Substitutions in a minibinder against an Htaa domain-containing protein

The surface that the binder covered on this Htaa domain-containing protein was mostly β-sheet: the last strand, the face of the sheet beside it, and the proline-rich tail beyond. All structures and outcomes here were computed, with each effect judged from a predicted interface and nothing measured in a laboratory.

Target sequence: MRPARHAGRGPRQVLWQALIMDAPSRGAWSRAGISRDGGPLRETDTVVWLQSGRFYADSRGFAGTTSYEGGQVTFHHEVGVPGHDVGTLRREGAGLVETGTNLDGSTFLEVWIPLGDGADEGGDAAGAAGGTRGDEGSWRVGGTQTVRVGAHVVHVDGAGVGAHFLLPPR

Starting binder, 78 residues: MEDSWTKTKFFLFLFYNPGLSEEEIKEAIRRFFDSFIELLKRLLGSDDLEIFTDREENFFRGDKIFSVKVRKNIRFRL

Structure prediction before any mutation:
């Protein structure tokens, strides 16, 4: 092993992550709005987030992995636009509410709604949040990352260019 | 079976540092499509694939993020 071993994790932290990390965030998500510092909920962009296991891609041009600690989720920006996002996810109906606090003390709240699968009657249950197991995957190739959930694909390159598209039917 | 093109649409968002020139943005988009085409060929199982615009494309900036929203088409043949 050429690299230094990365620090191990505590057993209870790993178990807690394994029990909760995939259930609330898995699937294909469209952002319906964002509120900053308790302001009005607004949406001026088209934002798509795909989550497959611990891997995710955001059409805004960042992708990577998620980790859970202390009831918080971190979206590590491992490909594309650098950074990370820390918050909490709460299921609300068929959607998710993400809340967090930035380092400067400002707050945000994002509302995510499920995208339709686009592949509808494909093998596994299509279109539902957290349901598209059979048409799901992630790839990291040449400094890019791609995530697929159903017919939805998000691809992020190393320069932070992101794209969301539907695979055509075959 | 008749020869047919299949088309699909996608939206492209770019985040870029303040101060990128229009030429730098265009080049970033070009490089993105180089990696993206190879992925698409693999996913679609087609070597005959083309990305094109059949409408005028518009660049916008979002509120506080520098983004370009682009609508593109792809076509391919089996």
């Amino acid at each position: 092993m050429r690299p230094a071993r990365h620090a191990g994790r505590g057993p209870r932290q790993v178990l807690w992550q394994a029990l909760i990390m995939d259930a609330p965030s898995r699937g294909a998500w469209s952002r319906a709005g964002i509120s900053r510092d308790g302001g009005p909920l607004r949406e001026t962009d088209t934002v798509v987030w795909l989550q497959s296991g611990r891997f995710y891609a955001d059409s805004r041009g960042f992708a990577g992995t998620t980790s859970y600690e202390g009831g918080q989720v971190t979206f590590h920006h491992e490909v594309g636009v650098p950074g990370h996002d820390v918050g909490t996810l709460r299921r609300e109906g068929a959607g998710l509410v993400e809340t967090g606090t930035n380092l400067d003390g400002s707050t945000f709240l994002e509302v995510w709604i499920p995208l339709g699968d686009g592949a509808d009657e494909g093998g596994d249950a299509a279109g539902a949040a957290g349901g598209t197991r059979g048409d799901e995957g992630s790839w990291r190739v040449g400094g890019t990352q791609t995530v697929r959930v159903g017919a939805h694909v998000v691809h992020v390159d190393g320069a932070g260019v992101g794209a969301h598209f539907l695979l055509p039917p075959r | 079976m008749e020869d047919s093109w299949t088309k699909t649409k996608f939206f492209l968002f770019l985040f870029y540092n303040p101060g990128l020139s229009e030429e730098e943005i265009k080049e970033a988009i070009r490089r993105f499509f180089d990696s993206f085409i190879e992925l698409l060929k693999r996913l679609l199982g087609s070597d005959d694939l083309e990305i094109f615009t059949d409408r005028e494309e518009n660049f916008f900036r979002g509120d506080k993020i520098f983004s370009v929203k682009v609508r593109k088409n792809i076509r391919f043949r089996l």

The binder's first strand paired with the target's last, through backbone hydrogen bonds from F11 to target H164 and from F13 to target G162. Its helix lay across target H155 and F165. Each variant was made from the running best, initially this starting design, and every substituted residue belonged to the binder.

1. A28→V/F36→Y changed two helix residues: A28 grazed target V161, and F36 rested on target H155 and F165. Carrying this pair, the modelled complex appeared less stable than the running best. No reliable pose emerged, though a tyrosine hydroxyl may have been costly to bury against the sheet.

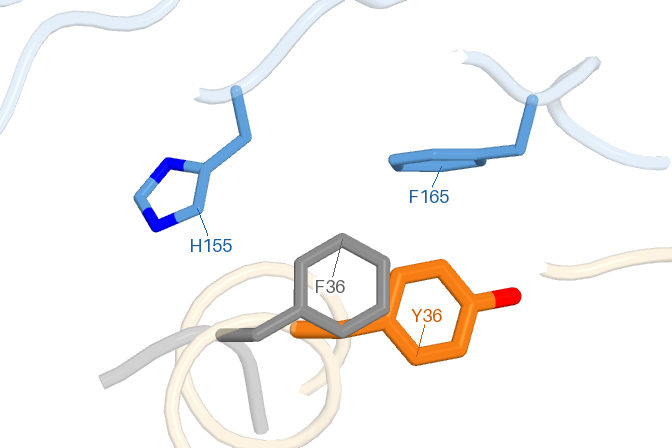
F36→Y laid onto the earlier pose, with the old side chain gray, the new one orange, and target H155 and F165 blue. Only one of the repeated predictions is pictured each time, with dashes for its possible hydrogen bonds; the text counts only contacts that most of the models share.

2. F32→W/L40→W enlarged F32, which lay against target H155, D157, V161 and A163, and L40, which touched target F165. The pair appeared detrimental to predicted binding. The binder's placement was uncertain, but two indoles plausibly needed more room than there was beneath the helix.

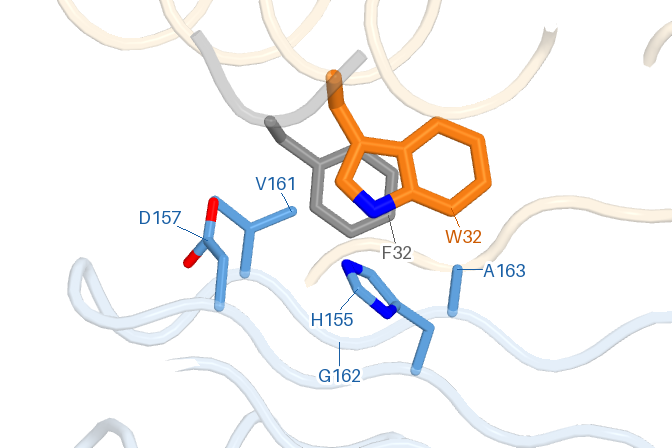
F32→W beside target H155, D157, V161 and A163.

3. F36→S/G45→W removed the ring on target H155 and F165 and replaced a loop glycine that brushed target R170. This combination tended to worsen predicted binding and left the pose unresolved. Either lost hydrophobic packing or a strained loop could have been responsible.

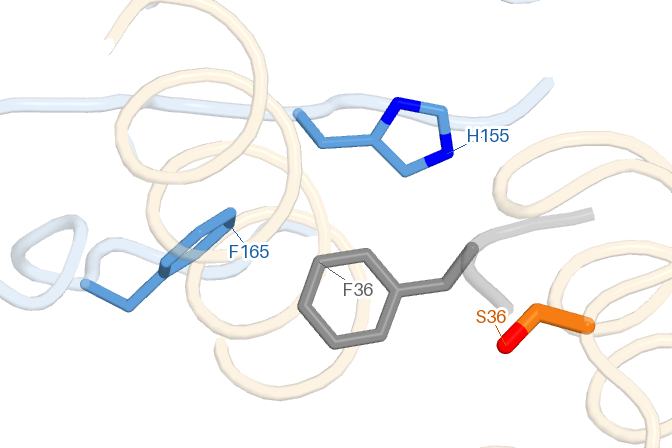
F36→S laid onto the earlier pose, with target H155 and F165.

4. F13→I/V70→E altered F13, whose ring met target T46 and S59, and V70, which had no lasting target contact. With both in place, the target was predicted to be engaged better than by the running best, and both were carried forward. The binder shifted: I13 still touched target T46 but now bonded to the backbone of target H164, while F15 took over the bond to target G162 and reached target D45. The pairing had thus slid by two residues. Binder L12 gained target F165, although L14 loosened from target V161, as did L44 and F76 from target P168. A β-branched isoleucine suits a strand and may have favored this register, but it was never tested apart from E70.

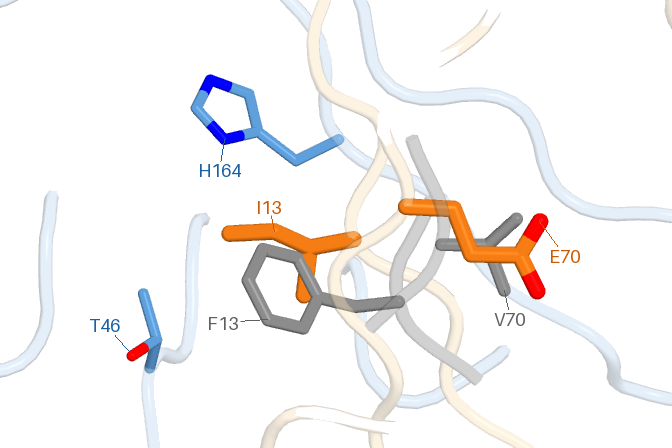
F13→I/V70→E with target T46 and H164, the old binder laid onto the new pose.

5. L12→Q/L44→A replaced L12, now seated on target A163 and F165, and L44, which only skimmed target P168 and R170. This binder was predicted to be a far weaker hit than the running best. It had no dependable pose; a polar amide on that nonpolar patch was one likely cost.

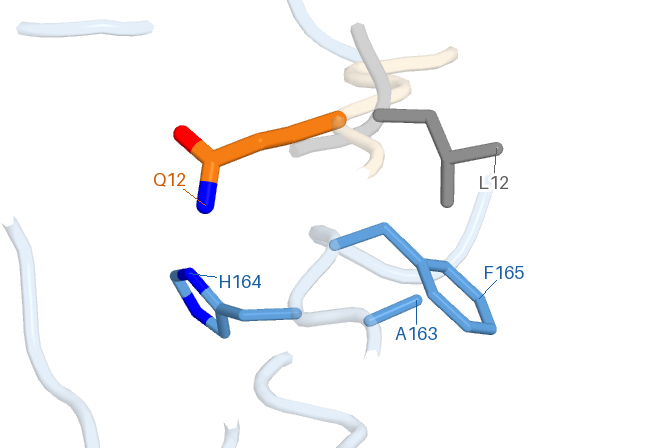
L12→Q laid onto the earlier pose, with target A163, H164 and F165.

6. L40→E/L44→W put an acid where leucine had met target F165, and an indole where leucine had brushed the target's tail. The computed complex appeared far less stable than the running best. Its geometry was unsettled, but burying a carboxylate against phenylalanine would be expensive, and the tryptophan may have added crowding.

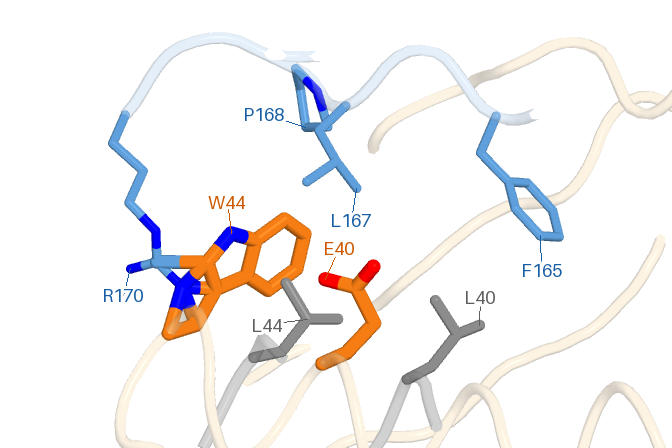
L40→E/L44→W near target F165, L167, P168 and R170.

7. L12→F/L40→V enlarged one leucine touching target F165 and shortened another. The exchange appeared harmful to predicted binding, and no clear pose resulted. Both positions stayed hydrophobic, which suggested that shape mattered here as well.

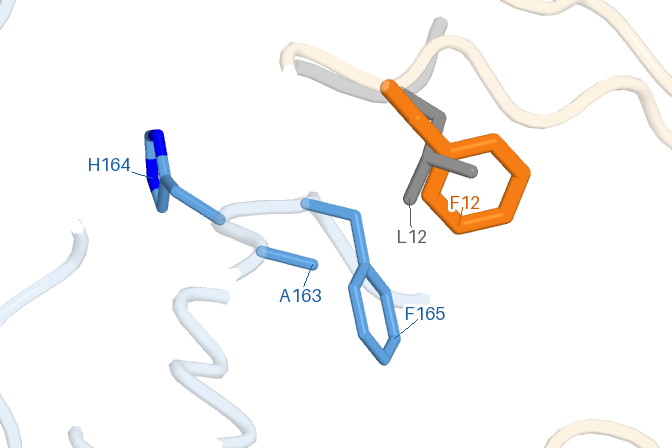
L12→F beside target A163, H164 and F165.

8. F11→L/L14→Q changed two lightly engaged strand residues, F11 near target H164 and F165, and L14 near target V161, G162 and A163. Together they tended to worsen modelled binding. With no trustworthy pose, those slight contacts did not explain the loss.

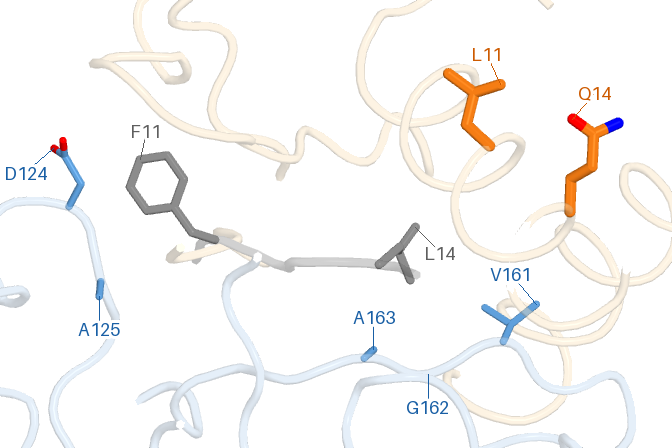
F11→L/L14→Q laid onto the earlier pose, with target D124, A125 and V161 to A163.

9. F11→Y/L14→Q revisited the same light contacts, this time keeping a ring at position 11. In the prediction, the target was engaged far worse than by the running best. Since Q14 was shared with the previous variant, tyrosine seemed less suitable than leucine in that background, though the uncertain pose did not show why.

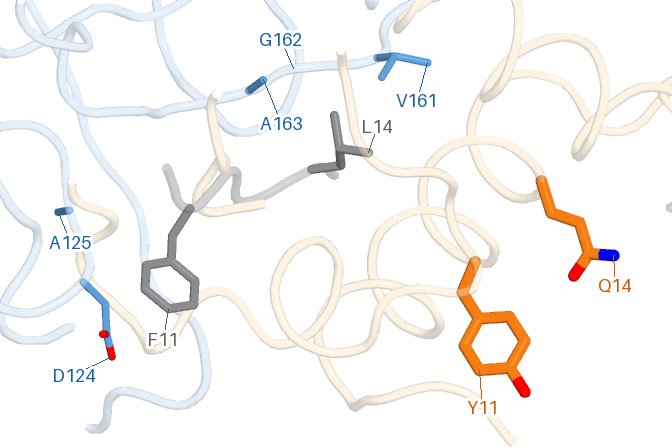
F11→Y/L14→Q laid onto the earlier pose, with target D124, A125 and V161 to A163.

10. F10→L/F32→I removed two rings, F10 from target F165 and P168, and F32 from the patch around target H155 and V161. The binder came out as a weaker predicted hit than the running best and could not be placed reliably. The smaller aliphatic side chains probably covered these surfaces less fully.

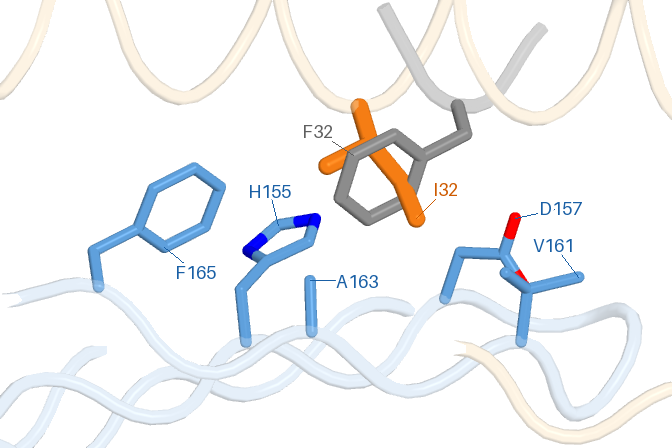
F32→I with target H155, D157, V161, A163 and F165.

11. F10→S/F36→L replaced two phenylalanines that met target F165, one from the strand and one from the helix. With these substitutions, the modelled complex appeared less stable than the running best. No firm pose was found, but thinner aromatic packing around target F165 was a reasonable explanation.

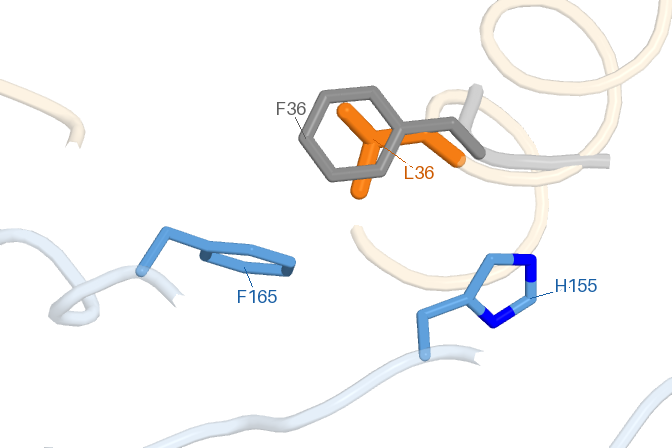
F36→L beside target H155 and F165.

12. F15→V/F32→L shrank F15, which lay against target D45, T46, S59 and R60, along with F32 over target H155 and its neighbors. The pair appeared severely detrimental to predicted binding, leaving the placement in doubt. Two broad contacts had presumably been weakened at once.

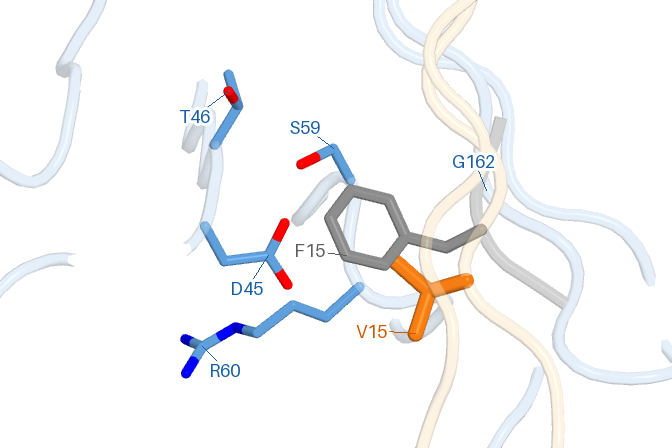
F15→V with target D45, T46, S59, R60 and G162.

13. F15→I/F60→I took away the same F15 ring, together with F60, which only grazed target D45. This tended to weaken computed binding, again without a settled pose. Both variants lacking F15 had lost ground, hinting that its site preferred a ring, although neither isolated that position.

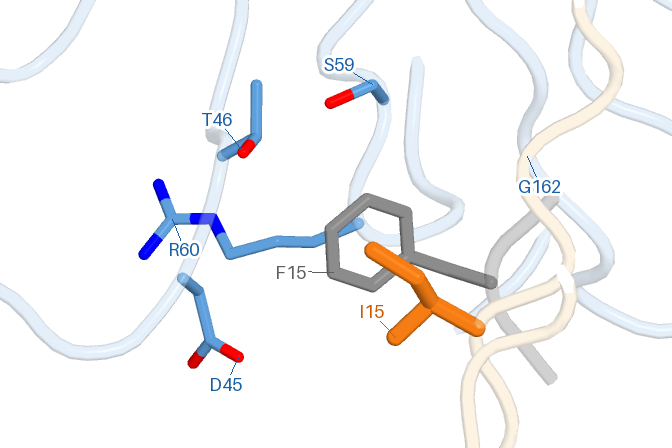
F15→I laid onto the earlier pose, with target D45, T46, S59 and R60.

14. T8→R/N73→Q lengthened T8, which rested on target P168, and N73, which made no consistent target contact. With these in place, the target was predicted to be engaged far better than by the running best, and both were kept. R8 lay along target D124, P168 and P169 and hydrogen-bonded to the backbone of target P169 and R170. Binder K9 gained backbone hydrogen bonding with target D124 and N17 reached target V81, while I74 left target P168. Arginine's long stem and hydrogen-donating tip probably helped secure the target's tail, though a contribution from Q73 could not be excluded.

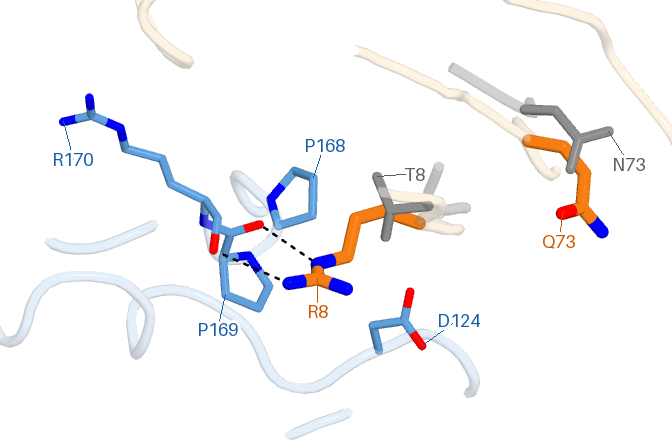
T8→R/N73→Q with target D124, P168, P169 and R170.

15. Y16→P/R42→I changed Y16, which brushed target G160 and V161, and R42, which skimmed target W139 and V141. The binder was a weaker predicted hit than the running best. I42 settled on target W139 and R61 bonded to the backbone of target T44, but P16 held no steady contact, F15 lost target D45 and R60, and F32 lost target D157. Proline may have distorted the end of the strand next to F15.

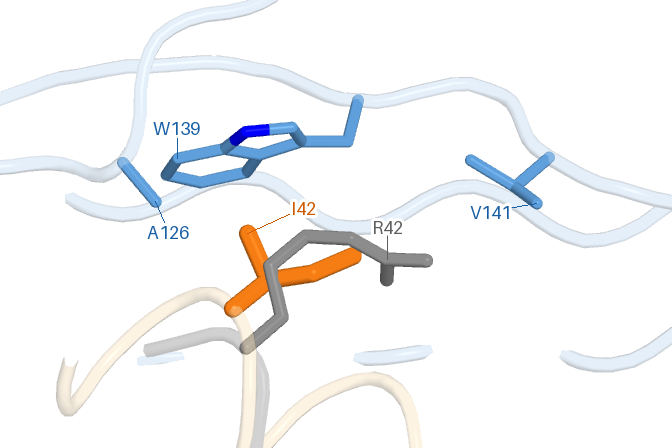
R42→I beside target A126, W139 and V141.

16. T6→N/L14→Q altered T6, by now without a stable target contact, and L14, which sat on target A163. The predicted complex appeared far less stable than the running best. The binder shifted, with Q14 pairing with the backbone of target H164 and both F11 and I13 moving onto target F165. R8 lost target D124 and P168 and its bond to target P169. All three variants containing Q14 had fared worse, so leucine may have helped hold the strand in register, although it was never changed alone.

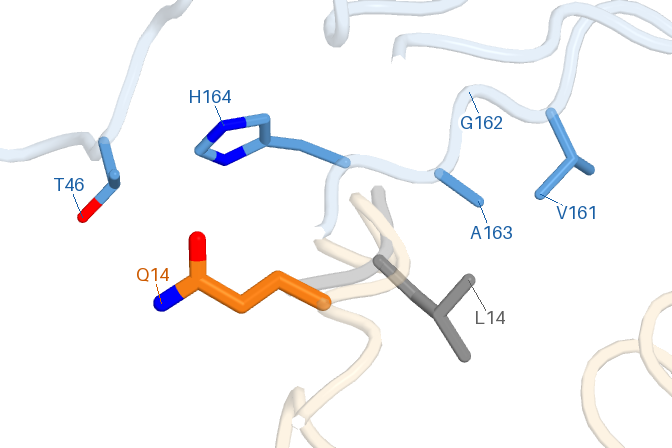
L14→Q with target T46 and V161 to H164.

17. L44→I/R61→E changed L44, which touched target L167 and bonded through its backbone to target R170, and R61, which formed a salt bridge with target D45. The pair appeared detrimental to predicted binding. I44 kept the hydrogen bond but lost the packing, and E61 sat close to the like charge of target D45. Binder N17 also lost its hold on target A159 and G160. Charge repulsion and poorer packing could each have contributed.

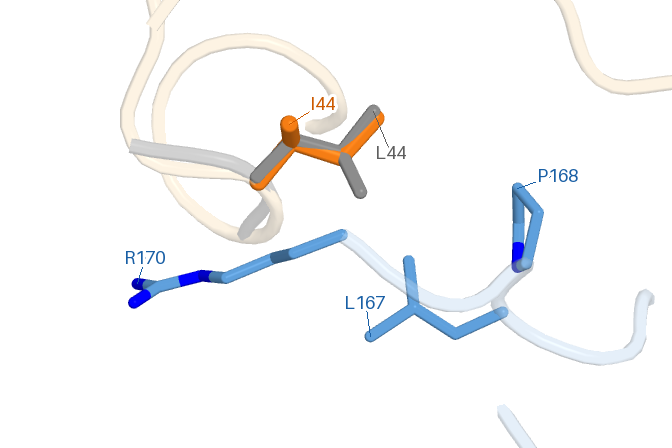
L44→I beside target L167, P168 and R170.

The best design overall was variant 14, carrying T8→R/F13→I/V70→E/N73→Q. It was predicted to bind far better than the start, with a confidently modelled interface.

Final binder: MEDSWTKRKFFLILFYNPGLSEEEIKEAIRRFFDSFIELLKRLLGSDDLEIFTDREENFFRGDKIFSVKERKQIRFRL

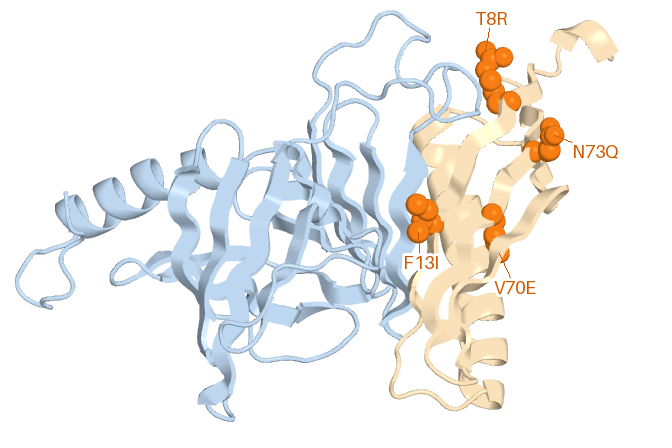
The final complex, with the target pale blue, the binder pale orange, and side chains that differ from the start as orange spheres.

For this target, the predictions favored a binder strand paired with the target's last strand, with I13 bonded to target H164 and an aromatic F15 bonded to target G162. They also favored arginine at binder position 8, reaching the backbone of the target's tail, and a positive charge at position 61, facing target D45. The hydrophobic surface around target H155, A163, F165 and L167 was best covered by binder phenylalanines at 10, 32 and 36 and leucines at 12, 14, 40 and 44, alongside the untested L39 and L43. Because substitutions came in pairs, these single-position preferences remained inferences. The predictions argued against polar or charged groups in that hydrophobic layer, shrinking its rings or adding bulk, proline at the end of the paired strand, and an acid opposite target D45.